Designing a nanobody against coenzyme PQQ synthesis protein D

The target is coenzyme PQQ synthesis protein D from Thermogemmatispora: MSTPGEDSFPPPKVLRPCLLPRARLEIDRLSQQPILLYPEGVMMLNETAAAILQLCNGEYTLADILRELANRYEASPEQLQADVYEYLCSLRDQNLVAWLE

The starting nanobody, numbered sequentially along its chain: QVQLQESGGGLVQAGGSLRLSCAASGGTVSTYAMGWFRQAPGKEREFVAASGRYSGATYYADSVRGRFTISRDNAKNTVYLEMNSLKPEDTAVYYCAAGVNPFRLDSGGTADDFWGQGTQVTVSS

Folding the sequences together gives this model.
């Protein structure tokens, strides 16, 4: 897996991350924290992860997602790209997110 | 194996400011995502702020956004948390952590993460 600087990532305008139907975003009633529900269990999410996954609807490109997050965090899309891509890859490896091109 | 030591905690009045430092030894902060977490009595450890390892991007919990600033000084192998406009609800033990990715951190941490021992911040009304 390659995660070096900006030039080694797939072009953000090509990829459209999509939360797979087996996974669902919710607010846990007990902890009031955002969670991702799927058949094998529950993943507790921090605020940033939840914000990313709310945008993973198959309609937004990674570039669109990075732009929206950049406004929230006062950072450029380039500054966010490696961390966001690496996180989404980890979810794809768990069969929770897919790439549409 | 990286070891982390926090400093700079203390007692401060509401509305005040405080700067925490996290000095690293046995490893280099530039090779990690670095973060600050806090734990108030009787509560779970919660995410406060993180700095990504690739581009210097910074990430904040909603409760501290606009008031806290995380930064790095790679030459000093140190990470900082500047805390402004402090509130009594910011009272907690603050922990520095070095790990893989700020978005993968659950409230409990993992075996691959490295944590400091914590520094107490108390904000009086």
């Amino acid at each position: 897996m390659s995660t070096p600087g900006e030039d080694s990532f797939p072009p953000p305008k090509v990829l459209r991350p999509c939360l797979l139907p087996r996974a669902r975003l919710e607010i846990d009633r007990l902890s009031q924290q955002p969670i991702l529900l799927y058949p094998e269990g529950v993943m507790m999410l921090n605020e940033t992860a939840a914000a990313i996954l709310q945008l993973c609807n198959g309609e937004y490109t990674l570039a669109d997602i990075l732009r929206e997050l950049a406004n929230r965090y006062e950072a450029s899309p380039e500054q966010l790209q490696a961390d966001v891509y690496e996180y989404l890859c980890s979810l794809r490896d768990q069969n929770l997110v897919a790439w549409l091109e | 194996q990286v070891q982390l030591q926090e400093s700079g905690g203390g007692l401060v009045q509401a509305g005040g400011s405080l700067r925490l430092s996290c000095a690293a030894s046995g490893g280099t902060v530039s090779t990690y995502a670095m973060g600050w977490f806090r734990q108030a009595p009787g509560k779970e450890r919660e995410f406060v702020a993180a700095s990504g390892r690739y581009s210097g991007a910074t990430y904040y919990a909603d409760s501290v956004r606009g008031r806290f600033t995380i930064s790095r000084d790679n030459a000093k192998n140190t990470v900082y948390l500047e805390m402004n406009s402090l509130k009594p609800e910011d009272t907690a033990v603050y922990y520095c952590a070095a790990g893989v990715n700020p978005f993968r951190l659950d409230s409990g941490g993992t075996a691959d993460d490295f944590w400091g021992q914590g520094t107490q911040v108390t904000v009086s009304s």

All structures and binding outcomes here are computed predictions, not measurements.

1. Q: What does Y59->L do in the binder's CDR2? A: It is predicted to diminish binding relative to the starting design, the first reference. Y59 rests against target L80 and hydrogen-bonds to target D83. Leucine is hydrophobic but cannot make that bond, a plausible cost, although the variant has no reliable modelled placement.

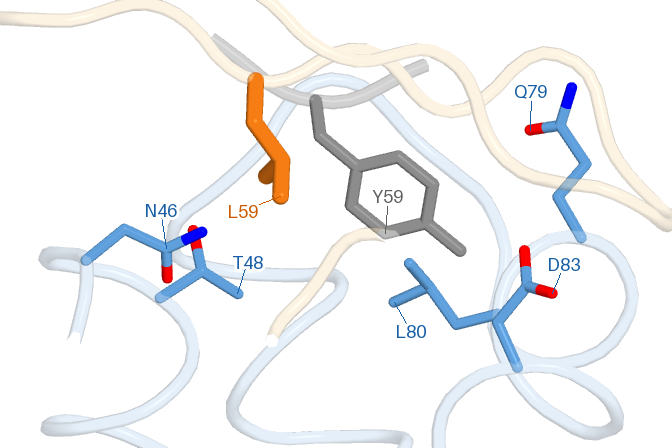
Y59->L near target L80 and D83, with the old side chain gray, the new one orange and target residues blue. Dashes in these pictures mark polar contacts in a single prediction; only those that persist from model to model count as bonds in the text.

2. Q: How do Y54->N and S55->T in CDR2 fare with N101->K in CDR3? A: The variant is predicted to bind worse. In the reference, Y54 touches target T3 and A82, S55 hydrogen-bonds to the backbone of target Q79, and N101 bonds to target E86 and the D83 backbone. The new contacts are uncertain, and no single mutation can be blamed.

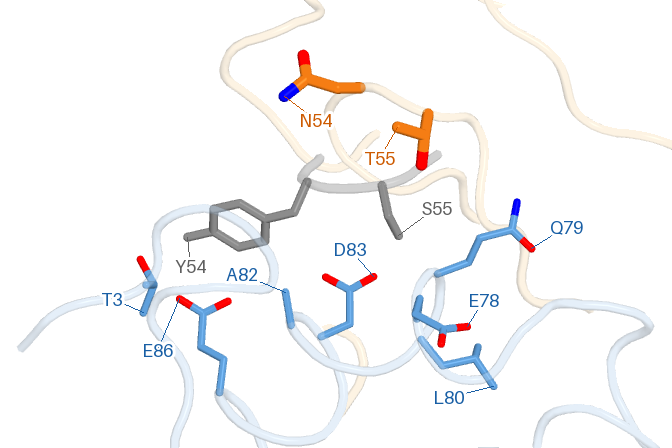
Y54->N and S55->T overlaid on the reference pose, near target T3, Q79 and A82.

3. Q: What about Y59->I? A: It comes out behind in the prediction, with no dependable pose. Like leucine, isoleucine lacks both the ring and the hydroxyl that reaches target D83, suggesting that hydrophobicity alone is insufficient here.

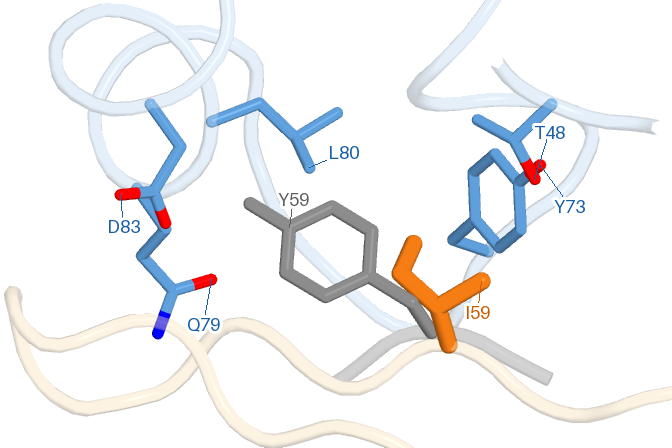
Y59->I beside target Y73, L80 and D83.

4. Q: What follows from S55->A and A57->Q in CDR2? A: The pair is computed to be unfavorable. Both original residues lie against target Q79. Alanine removes a hydroxyl able to bond to that backbone, and glutamine may crowd the contact, but the variant's placement is unresolved.

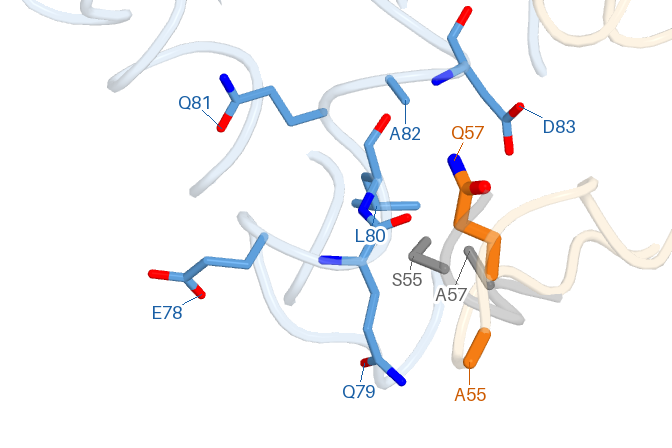
S55->A and A57->Q laid onto the reference pose, along target E78 to D83.

5. Q: How does F103->Y in CDR3 compare? A: It is predicted to bind worse. F103 nestles among target T48, I52, D83, V84 and Y87. No trustworthy pose emerges for tyrosine, whose added hydroxyl may be hard to bury in this largely nonpolar pocket.

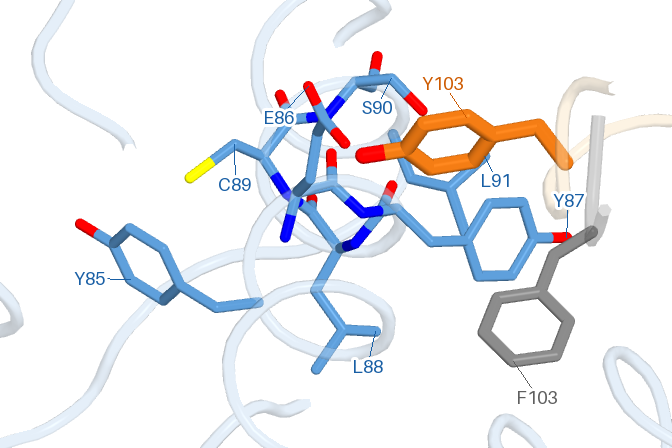
F103->Y overlaid on the reference pose, with target Y87, S90 and L91.

6. Q: What happens with A57->S and Y59->K in CDR2? A: Together they are predicted to diminish binding. A57 touches target Q79, and Y59 meets target L80 and D83. Lysine could in principle pair with the aspartate, but no settled pose supports this, and its effect cannot be separated from the serine's.

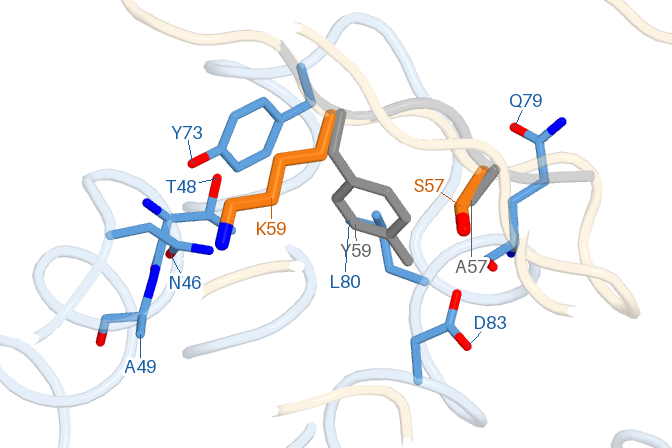
A57->S and Y59->K on the reference pose, near target Q79, L80 and D83.

7. Q: How does Y59->E fare? A: It is computed to be unfavorable, and its contacts are unclear. Glutamate gives up the ring against target L80 and may repel target D83. Since uncharged replacements also fall behind, losing tyrosine's own interactions is the simpler explanation.

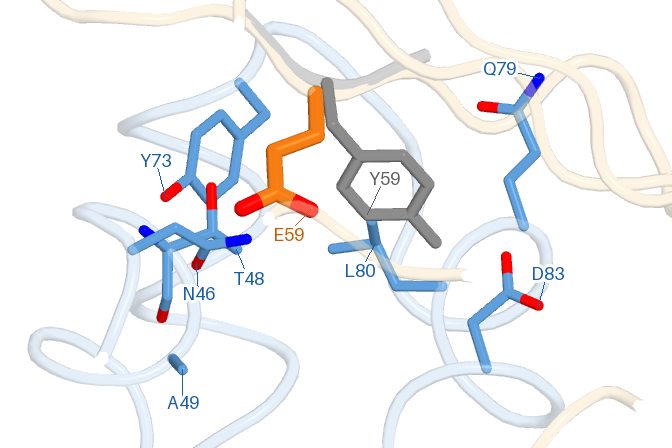
Y59->E laid onto the reference pose, near target T48, L80 and D83.

8. Q: What is the effect of Y54->W in CDR2? A: The variant comes out behind, so the starting design remains the reference. Tryptophan's larger ring may fit poorly where tyrosine meets target T3 and A82, though the modelled complex is too uncertain to tell.

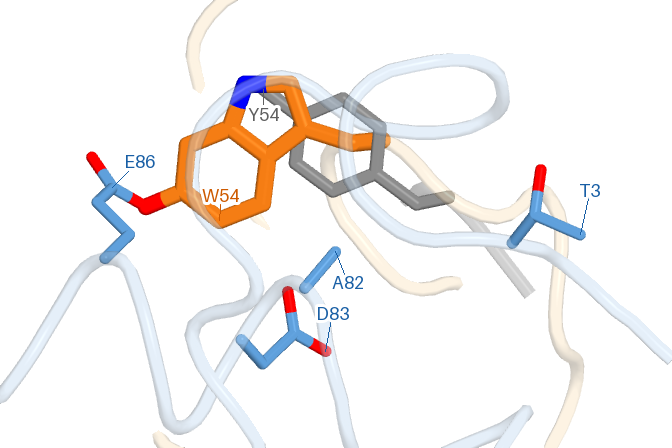
Y54->W with target T3, A82, D83 and E86.

9. Q: What do Y54->R and S55->T in CDR2 do alongside G109->D in CDR3? A: They are predicted to boost binding, and all three enter the reference. R54 gives up target T3, keeps target A82 and forms a salt bridge with target E86. T55 preserves the packing and backbone hydrogen bond at target Q79, while D109 has no lasting contact. Binder framework residue E44 also gains contact with target S31. Placing a positive charge beside this acidic helix is a likely benefit, but no variant isolates it.

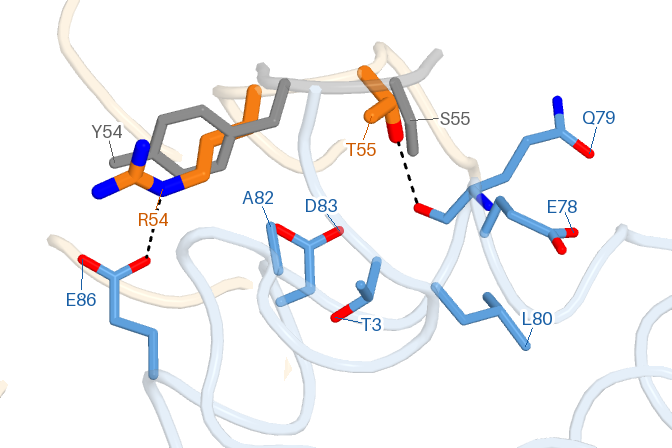
Y54->R and S55->T near target Q79, A82 and E86.

10. Q: What does N101->W do in CDR3? A: It is predicted to bind far worse. In the current reference, N101 hydrogen-bonds to the backbone of target D83 and touches target Y87. The variant lacks a credible pose; tryptophan is probably too bulky to stand in for the small amide.

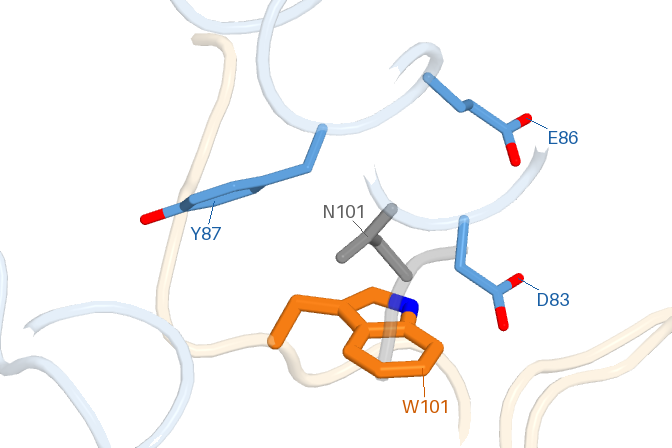
N101->W overlaid on the reference pose, with target D83, E86 and Y87.

11. Q: How does R54->I in CDR2 fare with V100->K and T110->S in CDR3? A: The combination comes out far behind in the prediction and cannot be placed reliably. Isoleucine cannot keep R54's salt bridge to target E86, whereas V100 only grazes that residue and T110 has no stable contact. The lost bridge is a reasonable suspect, though the mutations are confounded.

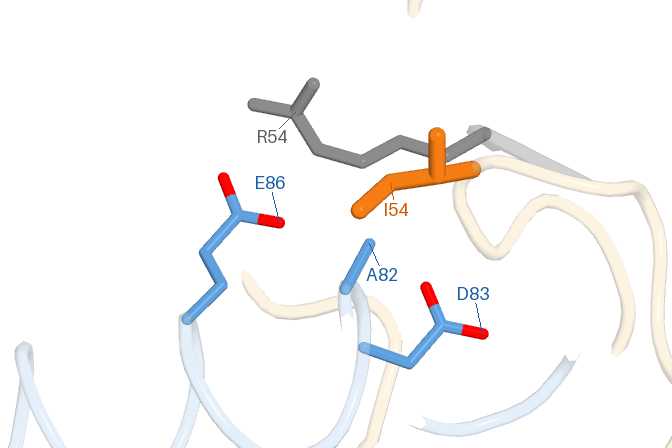
R54->I on the reference pose, beside target A82, D83 and E86.

12. Q: What about T110->S alone? A: It is predicted to boost binding greatly and is carried forward. Neither threonine nor serine holds a contact with the target, so the contacts do not explain the gain. Removing a methyl group might change how CDR3 settles. The previous variant's loss now points toward R54->I, V100->K or both.

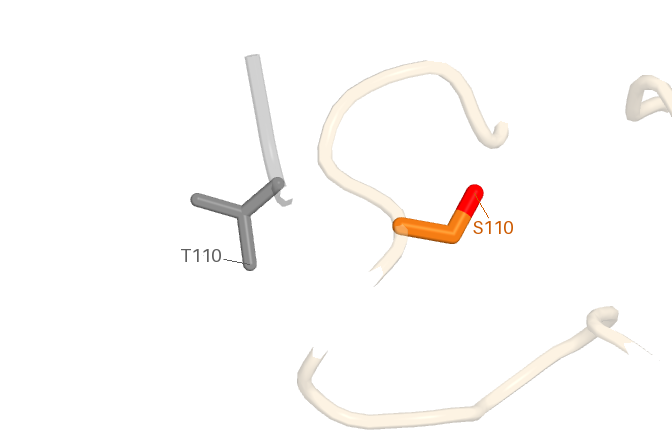
T110->S, with no target residue close enough to draw.

13. Q: What follows from S107->R in CDR3? A: It is computed to be strongly unfavorable. Serine brushes target M43 and M44, while arginine brushes only M44. This small difference hardly accounts for the loss, although a long, charged side chain may be awkward beside these nonpolar strand residues.

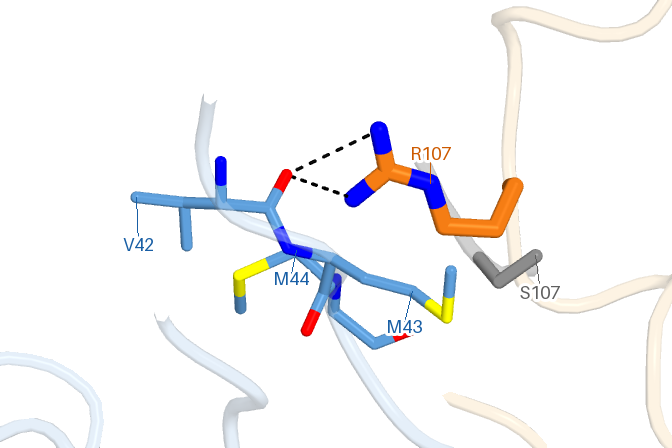
S107->R beside target V42, M43 and M44.

14. Q: How does F103->I compare? A: It is predicted to bind worse. Isoleucine touches the same pocket residues as phenylalanine and retains its backbone hydrogen bond to target N46. Elsewhere, however, binder F47 loses contact with target T48, and binder P102 loses its backbone bond to target N46. The shorter, branched side chain may shift how its neighbors sit.

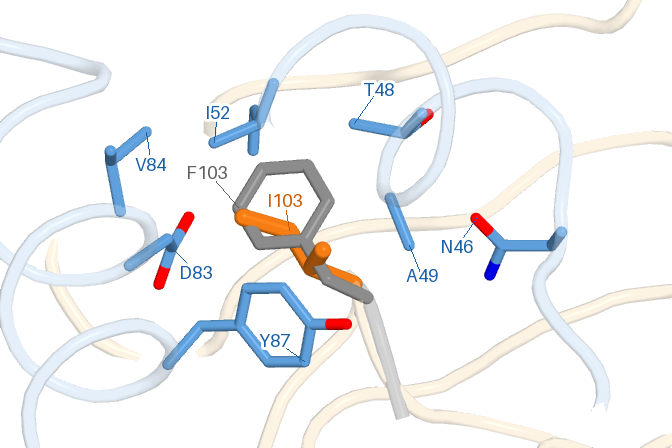
F103->I among target N46, T48, I52, V84 and Y87.

15. Q: What happens when Y59->I joins F103->L? A: The pair is predicted to diminish binding sharply, leaving no well-defined pose. In this reference, Y59 lies against target T48, Y73, L80 and D83 and still bonds to D83, while F103 fills the adjoining pocket. Replacing both rings with smaller side chains probably loosens the center of the interface.

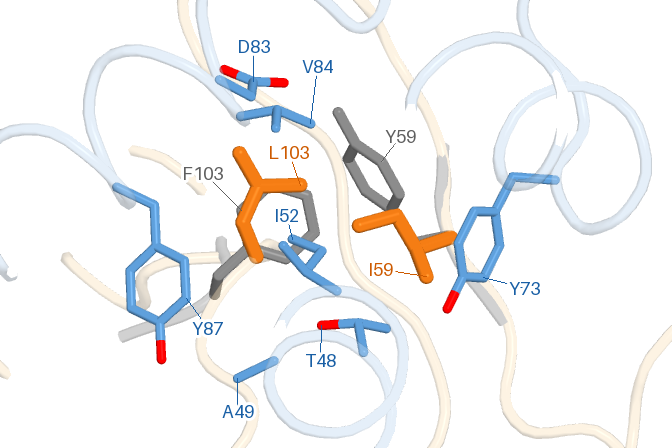
Y59->I and F103->L overlaid on the reference pose, with target T48, Y73, D83 and Y87.

16. Q: What do G52->H in CDR2 and S107->T in CDR3 do? A: They come out far behind in the prediction. G52 just reaches target D83, and S107 skims target M43 and M44. Both mutations add bulk where room may be limited, but the new geometry is uncertain and either could be responsible.

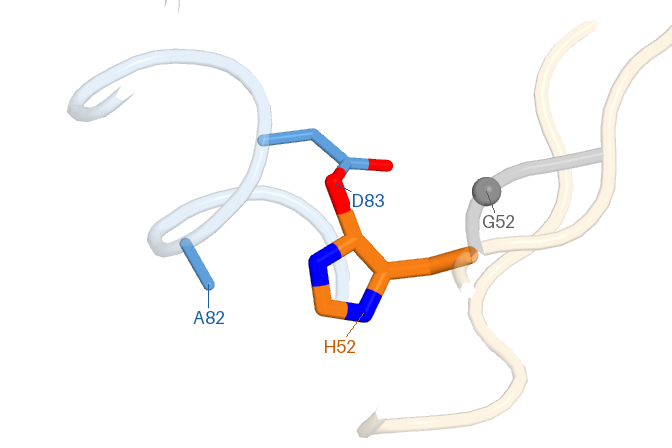
G52->H near target A82 and D83.

17. Q: How do N101->F and F103->Y fare together in CDR3? A: The variant is predicted to bind much worse, with no convincing placement. Phenylalanine cannot reproduce N101's hydrogen bond to the target D83 backbone, and tyrosine again adds a hydroxyl to the pocket residue. This agrees with the earlier losses at both positions, without showing each mutation's share.

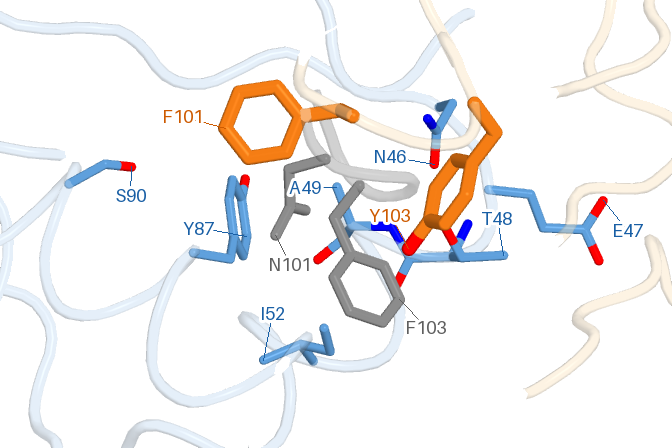
N101->F and F103->Y on the reference pose, near target N46, I52 and Y87.

18. Q: What is the effect of S107->N with D109->H in CDR3? A: It is computed to be unfavorable. N107 keeps a faint contact with target M44 but not M43, and position 109 has no persistent partner before or after. These contacts offer little explanation.

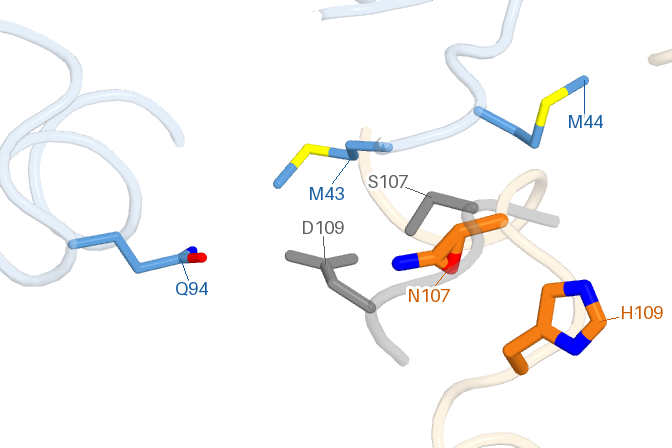
S107->N and D109->H with target M43, M44 and Q94.

19. Q: What follows from V100->T and F103->M in CDR3? A: The variant comes out far ahead in the prediction and becomes the reference. M103 keeps the backbone bond to target N46 and all the pocket contacts except target V84. Position 100 has no steady contact either way, while binder G108 gains a backbone-to-backbone hydrogen bond with target M44. Flexible methionine may let the loop settle against that strand, but threonine could also reshape it, so neither takes sole credit.

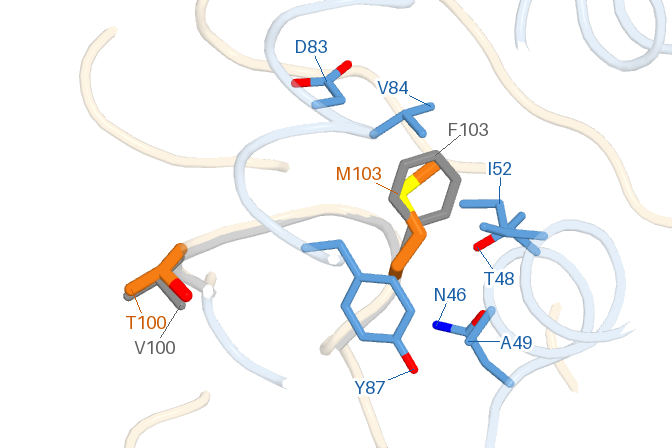
V100->T and F103->M, with target N46, T48, I52, D83 and Y87.

The best design overall carries Y54->R, S55->T, V100->T, F103->M, G109->D and T110->S. It has a confidently modelled interface and is predicted to bind far better than the start.

Its sequence is: QVQLQESGGGLVQAGGSLRLSCAASGGTVSTYAMGWFRQAPGKEREFVAASGRRTGATYYADSVRGRFTISRDNAKNTVYLEMNSLKPEDTAVYYCAAGTNPMRLDSGDSADDFWGQGTQVTVSS

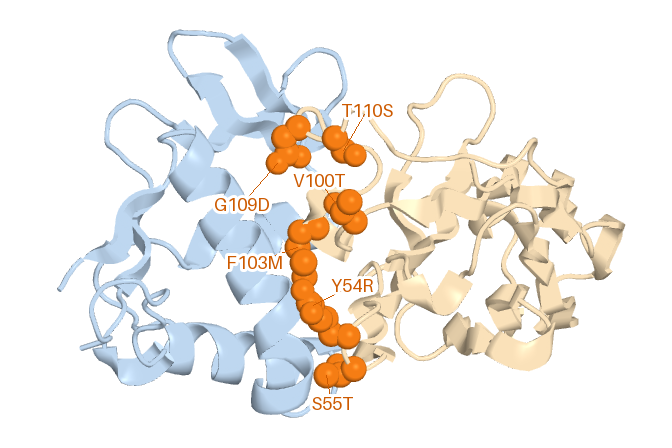
The whole final complex, with the target pale blue, the binder pale orange and side chains that differ from the start as orange spheres.

Against this target, the predictions favor a binder that covers the nonpolar surface between the helices while satisfying nearby acidic residues. Binder position 103 fills the pocket lined by target T48, A49, I52 and Y87. Methionine, tested with T100, fares best there, and phenylalanine beats isoleucine and tyrosine. Position 59 favors tyrosine, which combines broad packing with a hydrogen bond to target D83. The favored CDR2 also has arginine at 54 for target E86, with a small hydroxyl-bearing residue at 55 and alanine at 57 against target Q79.

The best model keeps binder N101 bonded to the target D83 backbone, and uses the backbone of CDR3 to engage target N46 and M44. The framework contributes too: binder F47 lies on target N46 to T48, and binder D62 pairs with target R72, though neither binder position is varied. Serine at 110 is strongly favored without steady contact, so loop positions off the interface deserve attention.

The predictions argue against replacing binder Y59, putting large aromatic residues at 101 or enlarging S107. Added bulk at binder positions 52 and 57 also looks unfavorable, though that evidence comes only from combined mutations.